# Designing a nanobody against a NifB/NifX-related protein

The target was a bacterial protein, the nitrogenase molybdenum-iron cofactor biosynthesis protein NifB/NifX-related protein.

Target sequence: MKIAIPLVHGKLSQHFGHCEEFVLLEIGADNKSIAGKSLHQPPAHEPGVLPRWLGELGADVIIAGGMGRRAQDLFTDNGIKVVVGAAAEAPEKLVTDYLQNTLVVGENYCDH

Starting nanobody, numbered sequentially along the chain: QVQLVETGGGLVQPGGSLRLSCTASGFTSTSHKETWYRQAPGKQRELVAVIWLLGGDTNYTDSVRGRFTISRDNTKNMVYLQMNSLKPEDTAVYYCNVNRSGSWGQGTQVTVSS

This is the structural model for those sequences.
């Protein structure tokens, strides 16, 4: 399992399409531990490009602060579960909380 | 070696129902996601439905939402796709996949025709 998180200054970017980079955290075979980490520069910001690109990288989940409904549908079509409303935390903390089912989420910051 | 076996396809009239089944074996990692895809002649394979085993969340492509239901029997390690209100546009070969496996079964043909 791979979990993608948009980053700015090493923490979750509130706007997934305006981040500096994406981190992919690889989860161990037990689905409970972080086994690897990779950083990726996103392609041009156009409709549908990020969901396809992350799907090609093998992302299964994206944790984001905000995401519009159309973008969420495009992630689904690429086999990526969308978690919105996450706070600007370190990616390892967000992923650990997600795997333990303790991730607290608030409002979708880009719900328009 | 990963093996995927799809069953339950057939010929049905518009408005009819079918239930597809999938078995998967030979995986070396724990399943966390199970997916149904379909491919019509001359088209790319597209996602139809997905179930995430951690939490049991489901999602669907827009064209099947409200008509198709993905489910899992944890005791049999089987995945199902209940297809209701079938339309001619649903005609395709249907494939299941576990995680993002690079292996594919033969699929099961669904044909919706008057």
């Amino acid at each position: 399992m791979k979990i993608a998180i948009p980053l700015v200054h090493g923490k979750l970017s509130q706007h997934f399409g305006h981040c500096e980079e994406f981190v992919l955290l690889e989860i161990g075979a037990d689905n409970k531990s972080i086994a690897g980490k990779s950083l990726h520069q996103p392609p041009a910001h156009e409709p549908g490009v990020l969901p396809r690109w992350l799907g090609e990288l093998g992302a299964d989940v994206i944790i984001a602060g905000g995401m519009g409904r159309r973008a969420q549908d495009l992630f689904t079509d690429n086999g990526i579960k969308v978690v919105v409303g996450a706070a600007a935390e370190a990616p390892e903390k967000l992923v650990t909380d997600y795997l333990q089912n303790t991730l607290v989420v608030g409002e979708n910051y880009c719900d328009h | 070696q990963v093996q995927l076996v799809e069953t339950g396809g057939g010929l049905v009239q518009p408005g009819g129902s079918l239930r597809l089944s999938c078995t998967a074996s030979g995986f070396t990692s724990t399943s966390h996601k199970e997916t149904w895809y379909r491919q019509a002649p001359g088209k790319q394979r597209e996602l139809v439905a997905v179930i995430w085993l951690l939490g049991g969340d489901t999602n669907y492509t827009d064209s099947v939402r409200g008509r198709f239901t993905i489910s899992r029997d944890n005791t049999k390690n089987m995945v199902y796709l209940q297809m209701n209100s079938l339309k001619p546009e649903d005609t395709a070969v249907y494939y299941c996949n576990v995680n993002r496996s690079g292996s594919w079964g033969q699929g099961t043909q669904v044909t919706v025709s008057s």

All the structures here were computed, and every effect on binding was judged from those predictions rather than measured.

## The CDR1 and CDR3 loops

Let's begin with T30I, in the binder's CDR1, which underperformed the starting design in silico. Thr30 had made a hydrogen bond to the backbone of the target's Ala29. Isoleucine, which has no hydroxyl, lay against the target's Asp30 instead. Trading a polar bond for a greasy contact with an acidic residue was probably a poor exchange, and the starting design remained the running best.

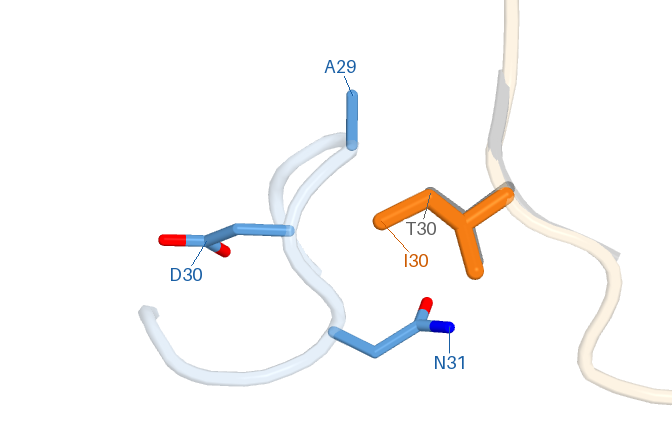
T30I beside the target's Ala29, Asp30 and Asn31, with the old side chain in gray, the new one in orange and target residues in blue. In every panel, a dashed line is a polar contact in that particular model; only those that persist from model to model count as bonds in the text.

One step along the loop, S31G was predicted to be severely damaging. Ser31 had only grazed the target's Asn31, yet with glycine there the complex could no longer be modelled reliably. So faint a contact hardly explained the result. Glycine allows the backbone unusual freedom, and it may have unsettled the loop.

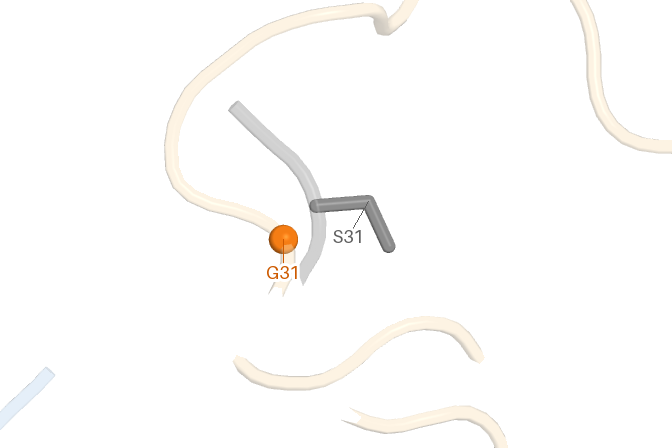
The S31G replacement, with no target residue near enough to be drawn.

With G102D, in CDR3, computed binding went up, and this variant became the running best. Neither the glycine nor the aspartate held a consistent contact with the target, so the interface offered no direct explanation. Aspartate might have restrained the loop or helped through its charge, but those were only possibilities.

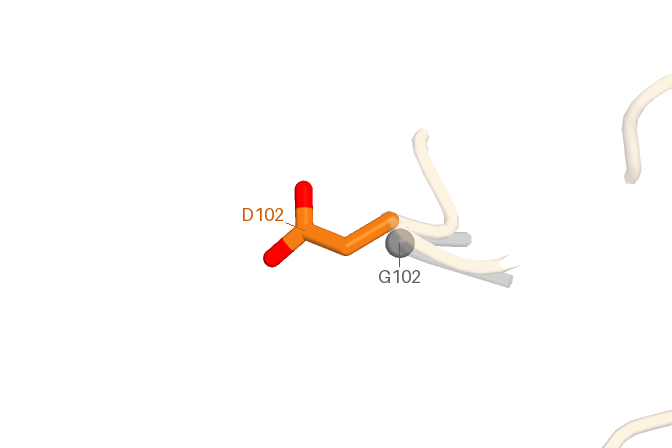
The G102D replacement, shown without target residues because none lies close by.

## CDR2 beside the target's Thr76

Next came N59G, which outperformed the running best in silico and took its place. The binder's Asn59 had rested against the target's Thr76 and hydrogen-bonded to it, whereas glycine merely brushed that residue. Meanwhile, the binder's Trp52 gained a hydrogen bond to the backbone of the target's Asp60. Why would giving up a bond help? Removing the side chain may have let CDR2 settle more comfortably against the target.

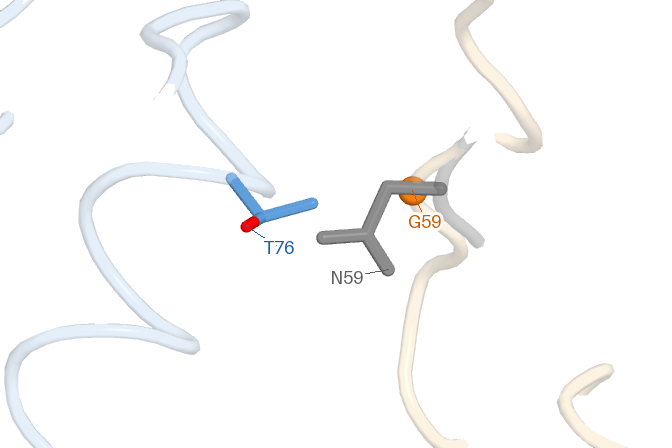
N59G next to the target's Thr76.

At the same position, G59Y sent computed binding sharply down. Where glycine had hardly reached Thr76, tyrosine pressed against the target's Thr76 and Asp77 and hydrogen-bonded to the latter. But the binder's framework paid for it: Leu47 lost its contact with Asp77, Thr61 its hydrogen bond to that residue, and Arg65 its salt bridge with the target's Asp73. The ring seemed to prop the framework away from this helix, so Gly59 stayed.

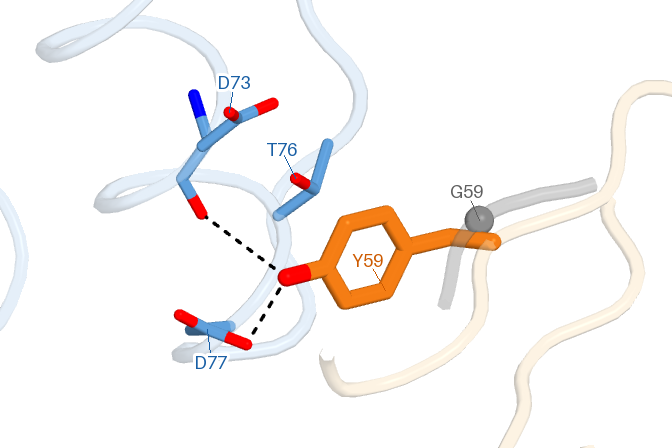
G59Y with the target's Asp73, Thr76 and Asp77.

## CDR1 and the base of CDR2

H32Y was predicted to be tolerated, with no clear gain. The binder's His32 had nestled against the target's Met1 and Asp60, and tyrosine kept those contacts while adding a hydrogen bond to Asp60. Elsewhere, the binder's Arg65 came near the target's Arg69, placing positive charges together. Either ring apparently suited this spot, and the running best kept its histidine.

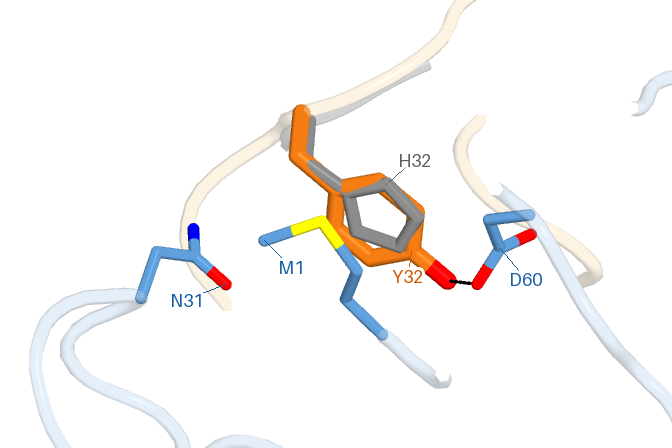
H32Y among the target's Met1, Asn31 and Asp60.

The V50L variant, in CDR2, underperformed in silico and was set aside. Val50 had made only a glancing contact with the target's Thr76, while the longer leucine leaned on the target's Gly79. A new contact had again brought no benefit. Perhaps leucine crowded the surface, or suited the binder's own strand less well than valine, whose branching favors that structure.

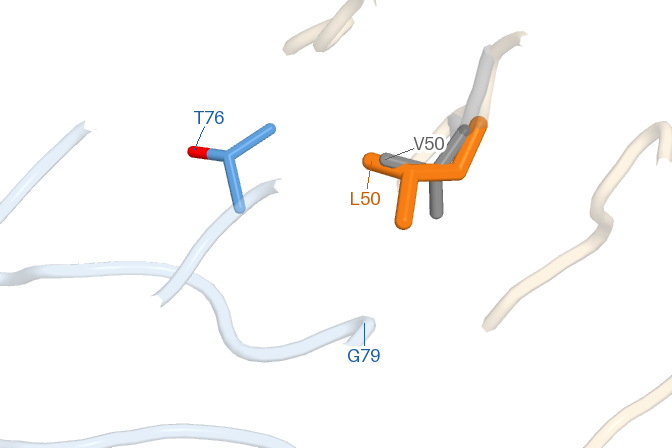
V50L near the target's Thr76 and Gly79.

T30I then returned, on a binder that now carried Asp102 and Gly59, and this time computed binding was about unchanged. Thr30 was no longer hydrogen-bonded to the target's Ala29. It just skimmed Ala29 and Asn31, as did isoleucine. The earlier penalty had plausibly depended on a bond that was no longer there to lose. With no gain, the replacement was not kept.

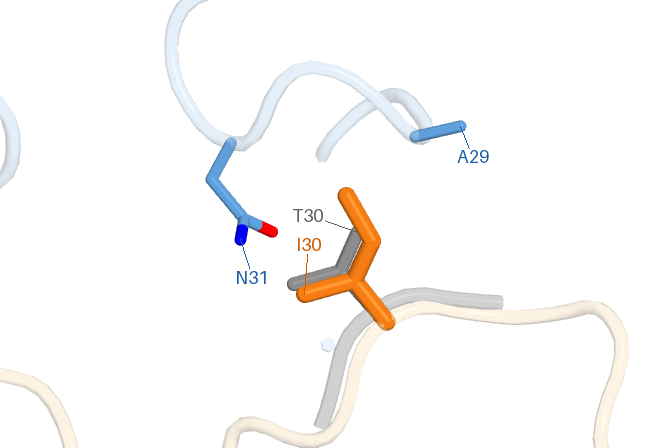
T30I in the updated binder, alongside the target's Ala29 and Asn31.

Going smaller with T30S also made no real difference in silico. Serine kept the hydroxyl, dropped the methyl group and made the same faint contacts with the target's Ala29 and Asn31. The binder's Arg65 again approached the target's Arg69, without an evident net cost. The running best did not change.

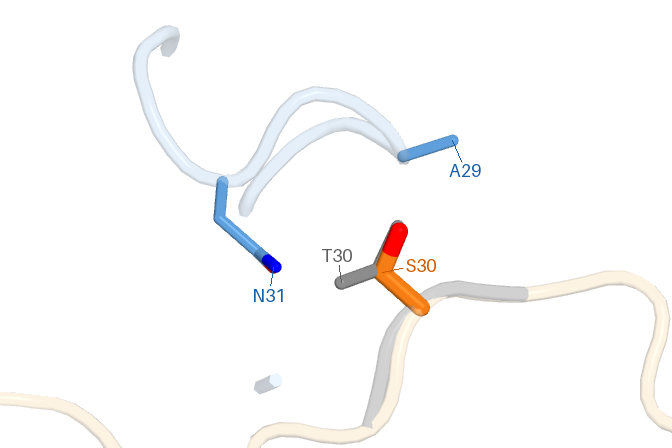
T30S facing the target's Ala29 and Asn31.

Next door, S31Q was predicted to be neutral and was not carried forward. Glutamine, though longer than serine, still only grazed the target's Asn31, while the binder's Thr30 settled more closely against that residue. Position 31 apparently had room for a larger polar side chain but little for it to grip.

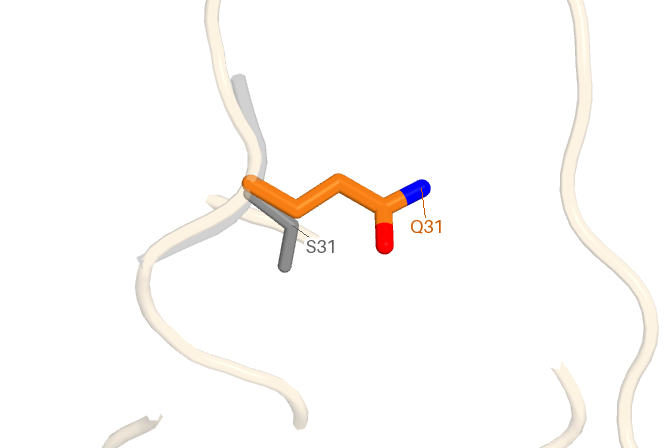
The S31Q replacement, with no target residue within drawing range.

For T30V, computed binding held steady. Valine has nearly the shape of threonine, with a methyl in place of the hydroxyl, and it touched the target's Ala29 and Asn31 just as lightly. This supported the idea that the hydroxyl was doing little in this arrangement. Thr30 remained in the running best.

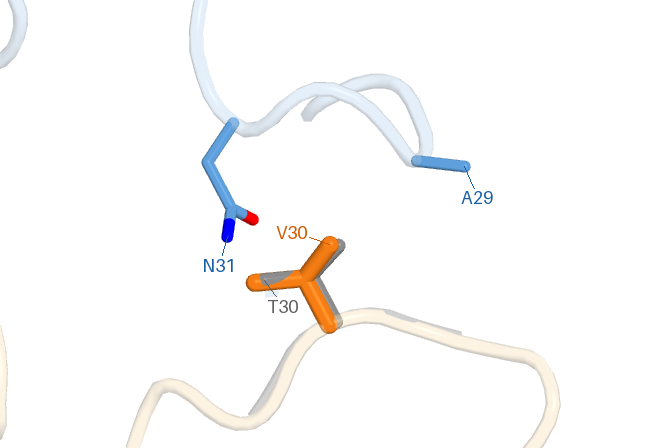
T30V beside the target's Ala29 and Asn31.

## The tip of CDR2 and the CDR3 loop

Now consider G55F, which was predicted to be advantageous and became the running best. The binder's Gly55 had made no lasting contact, but phenylalanine reached the target's Tyr98 and Asn101. Other binder residues adjusted: Trp52 came to rest on the target's Gly79, His32 exchanged its packing against Asp60 for a hydrogen bond, and Arg65 moved near the target's Arg69. The likeliest source of the gain was the new ring, which covered unused surface, including an aromatic partner.

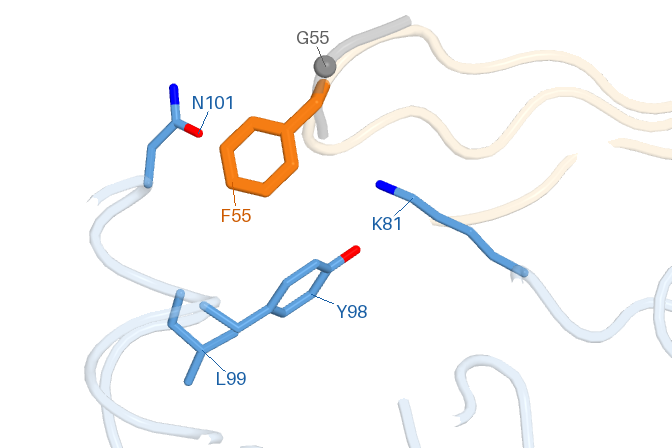
G55F with the target's Lys81, Tyr98, Leu99 and Asn101.

In CDR3, R100G left computed binding about where it was. That was striking, because the binder's Arg100 had lain against the target's Gly55 and Gly58, hydrogen-bonded to the backbone of Ala59 and Asn78, and formed a salt bridge with Asp60. Glycine kept none of this. However, the binder's His32 regained its packing against Asp60, and Trp52 bonded to the backbone of the target's Gly79. These shifts may have compensated, or the arginine may have contributed less than its contacts suggested. The running best retained Arg100.

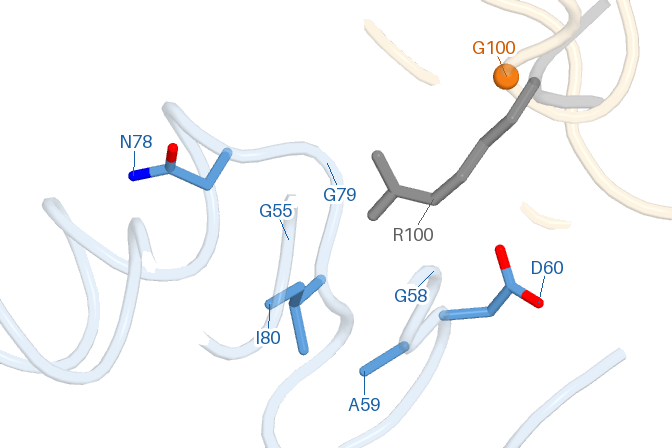
R100G with the target's Gly55, Gly58, Ala59, Asp60 and Asn78 among the residues drawn.

Adding a hydroxyl through F55Y was predicted to be tolerated, though no better. Tyrosine preserved the ring's contacts with the target's Tyr98 and Asn101 and added hydrogen bonds to the backbone of Tyr98, Leu99 and Asn101. The binder's His32 went from bonding with Asp60 to simply resting against it. Polar groups must shed water to pair up, which may have cancelled the benefit. The ring seemed to be what mattered, and Phe55 stayed.

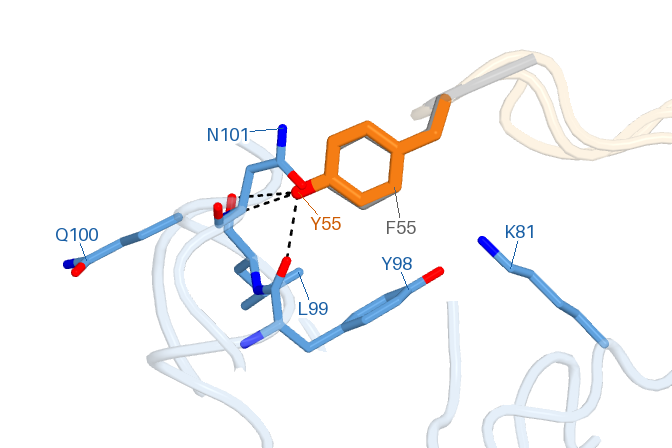
F55Y near the target's Tyr98, Leu99, Gln100 and Asn101.

Its neighbor gave a different answer, as L54W lowered computed binding. The binder's Leu54 had lightly touched the target's Met1, Asn31, Tyr98 and Leu99, whereas tryptophan made firm contact only with Met1. The binder's Arg65 also moved away from the target's Arg69, but easing that possible repulsion did not rescue the variant. The broad, rigid side chain probably fitted this spot less well, so leucine was retained.

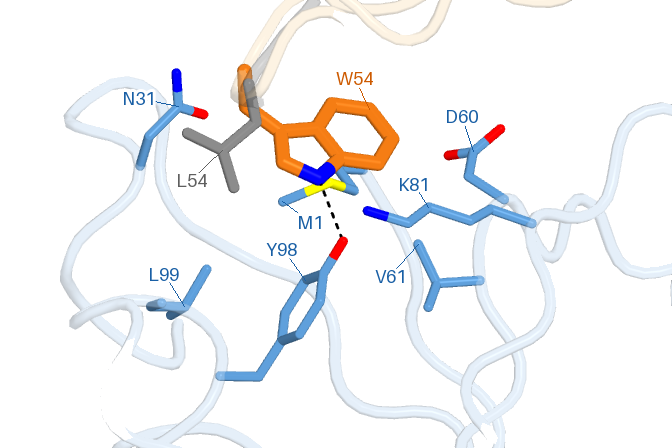
L54W surrounded by target residues including Met1, Asn31, Tyr98 and Leu99.

## The strands of CDR2 and the CDR1 loop

W52M underperformed the running best by a wide margin in silico. The binder's Trp52 had spread across the target's Gly79, Ile80 and Lys81 and hydrogen-bonded to the backbone of Asp60. With methionine, the prediction yielded no dependable arrangement of the complex. Methionine is hydrophobic too, but it lacks both the flat face and the ring NH, which suggested that tryptophan served as an anchor. It stayed in place.

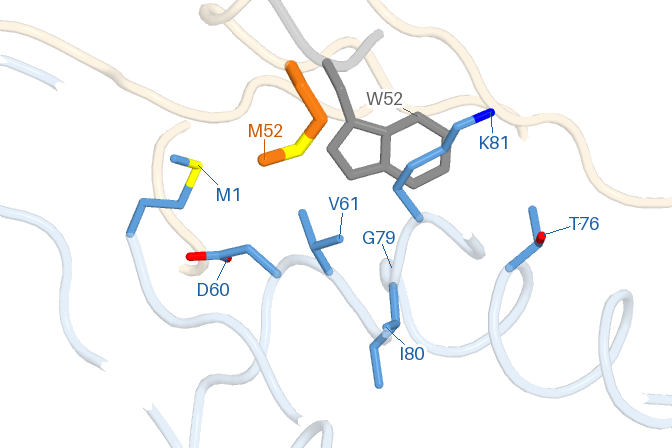
W52M with nearby target residues including Asp60, Gly79, Ile80 and Lys81.

Back at position 59, G59L was predicted to be strongly damaging and was dropped. Leucine sat against the target's Thr76, which glycine had scarcely reached. As with tyrosine, the binder's Leu47 and Thr61 lost their hold on the target's Asp77, and here Arg65 also drew away from Arg69. Asparagine, tyrosine and leucine had all fared worse in silico than glycine, so the likely problem was space, whatever the side chain's chemistry.

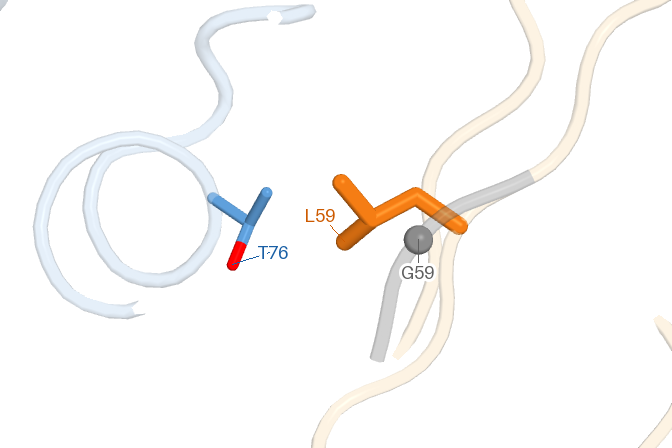
G59L next to the target's Thr76.

With S31W, computed binding was essentially unchanged, and the running best stood. In this binder, neither serine nor tryptophan engaged the target consistently. Nearby, the binder's Thr30 recovered its hydrogen bond to the backbone of the target's Ala29, and His32 rested on Asp60, without net benefit. Since even tryptophan was accommodated, the earlier trouble with glycine more likely came from the backbone than from a need for serine.

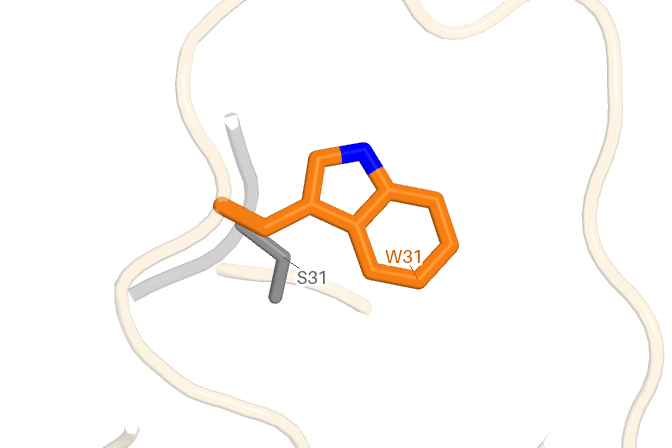
The S31W replacement, with no target residue close enough to appear.

## The resulting design

The best design overall carried G102D, N59G and G55F. It far outperformed the starting nanobody in silico, and its interface was predicted with confidence.

Final sequence: QVQLVETGGGLVQPGGSLRLSCTASGFTSTSHKETWYRQAPGKQRELVAVIWLLFGDTGYTDSVRGRFTISRDNTKNMVYLQMNSLKPEDTAVYYCNVNRSDSWGQGTQVTVSS

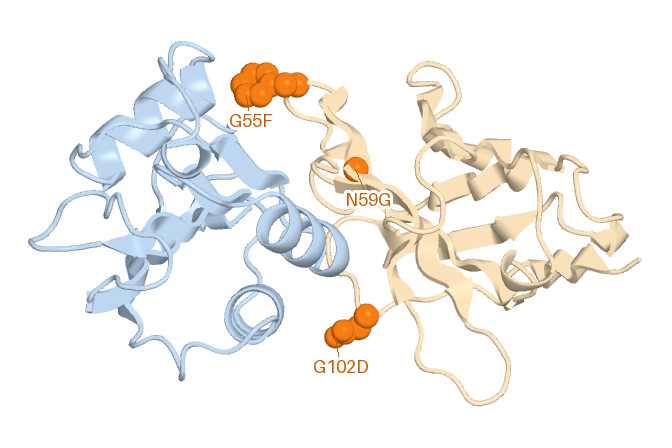
The whole final complex, with the target in pale blue, the binder in pale orange and the side chains that differ from the start as orange spheres.

## What this target wants from a binder

The predictions favored an interface built around CDR2. At binder position 52, they favored tryptophan, lying across the target's Gly79, Ile80 and Lys81 and bonding to the backbone of Asp60. At 55, they favored an aromatic ring against the target's Tyr98 and Asn101, with phenylalanine and tyrosine about equal. At 59, they favored glycine, apparently because it left the binder's Leu47 and Thr61 free to meet the target's Asp77. Aspartate at 102 also helped in silico, for reasons the contacts did not reveal.

Complementary charges surrounded this core in the models. The binder's Lys33 paired with the target's Asp60, its Asp57 with Lys81, and its Arg65 with Asp73, although none of these binder residues was tested by replacement. Nor was the binder's Asp62, which remained near the negatively charged Asp73. Arg100 looked well connected but could be removed at little predicted cost. Position 32 accepted histidine or tyrosine against the target's Met1 and Asp60, and position 30 accepted several side chains once its hydrogen bond had lapsed.

The predictions argued most strongly against bulk at binder position 59, methionine in place of Trp52, and glycine at 31. They also disfavored enlarging Val50 to leucine or Leu54 to tryptophan. Extra hydrogen bonds alone did not raise computed binding. What the predictions favored was aromatic contact at 52 and 55, with enough clearance for the framework to lie against the target's helix.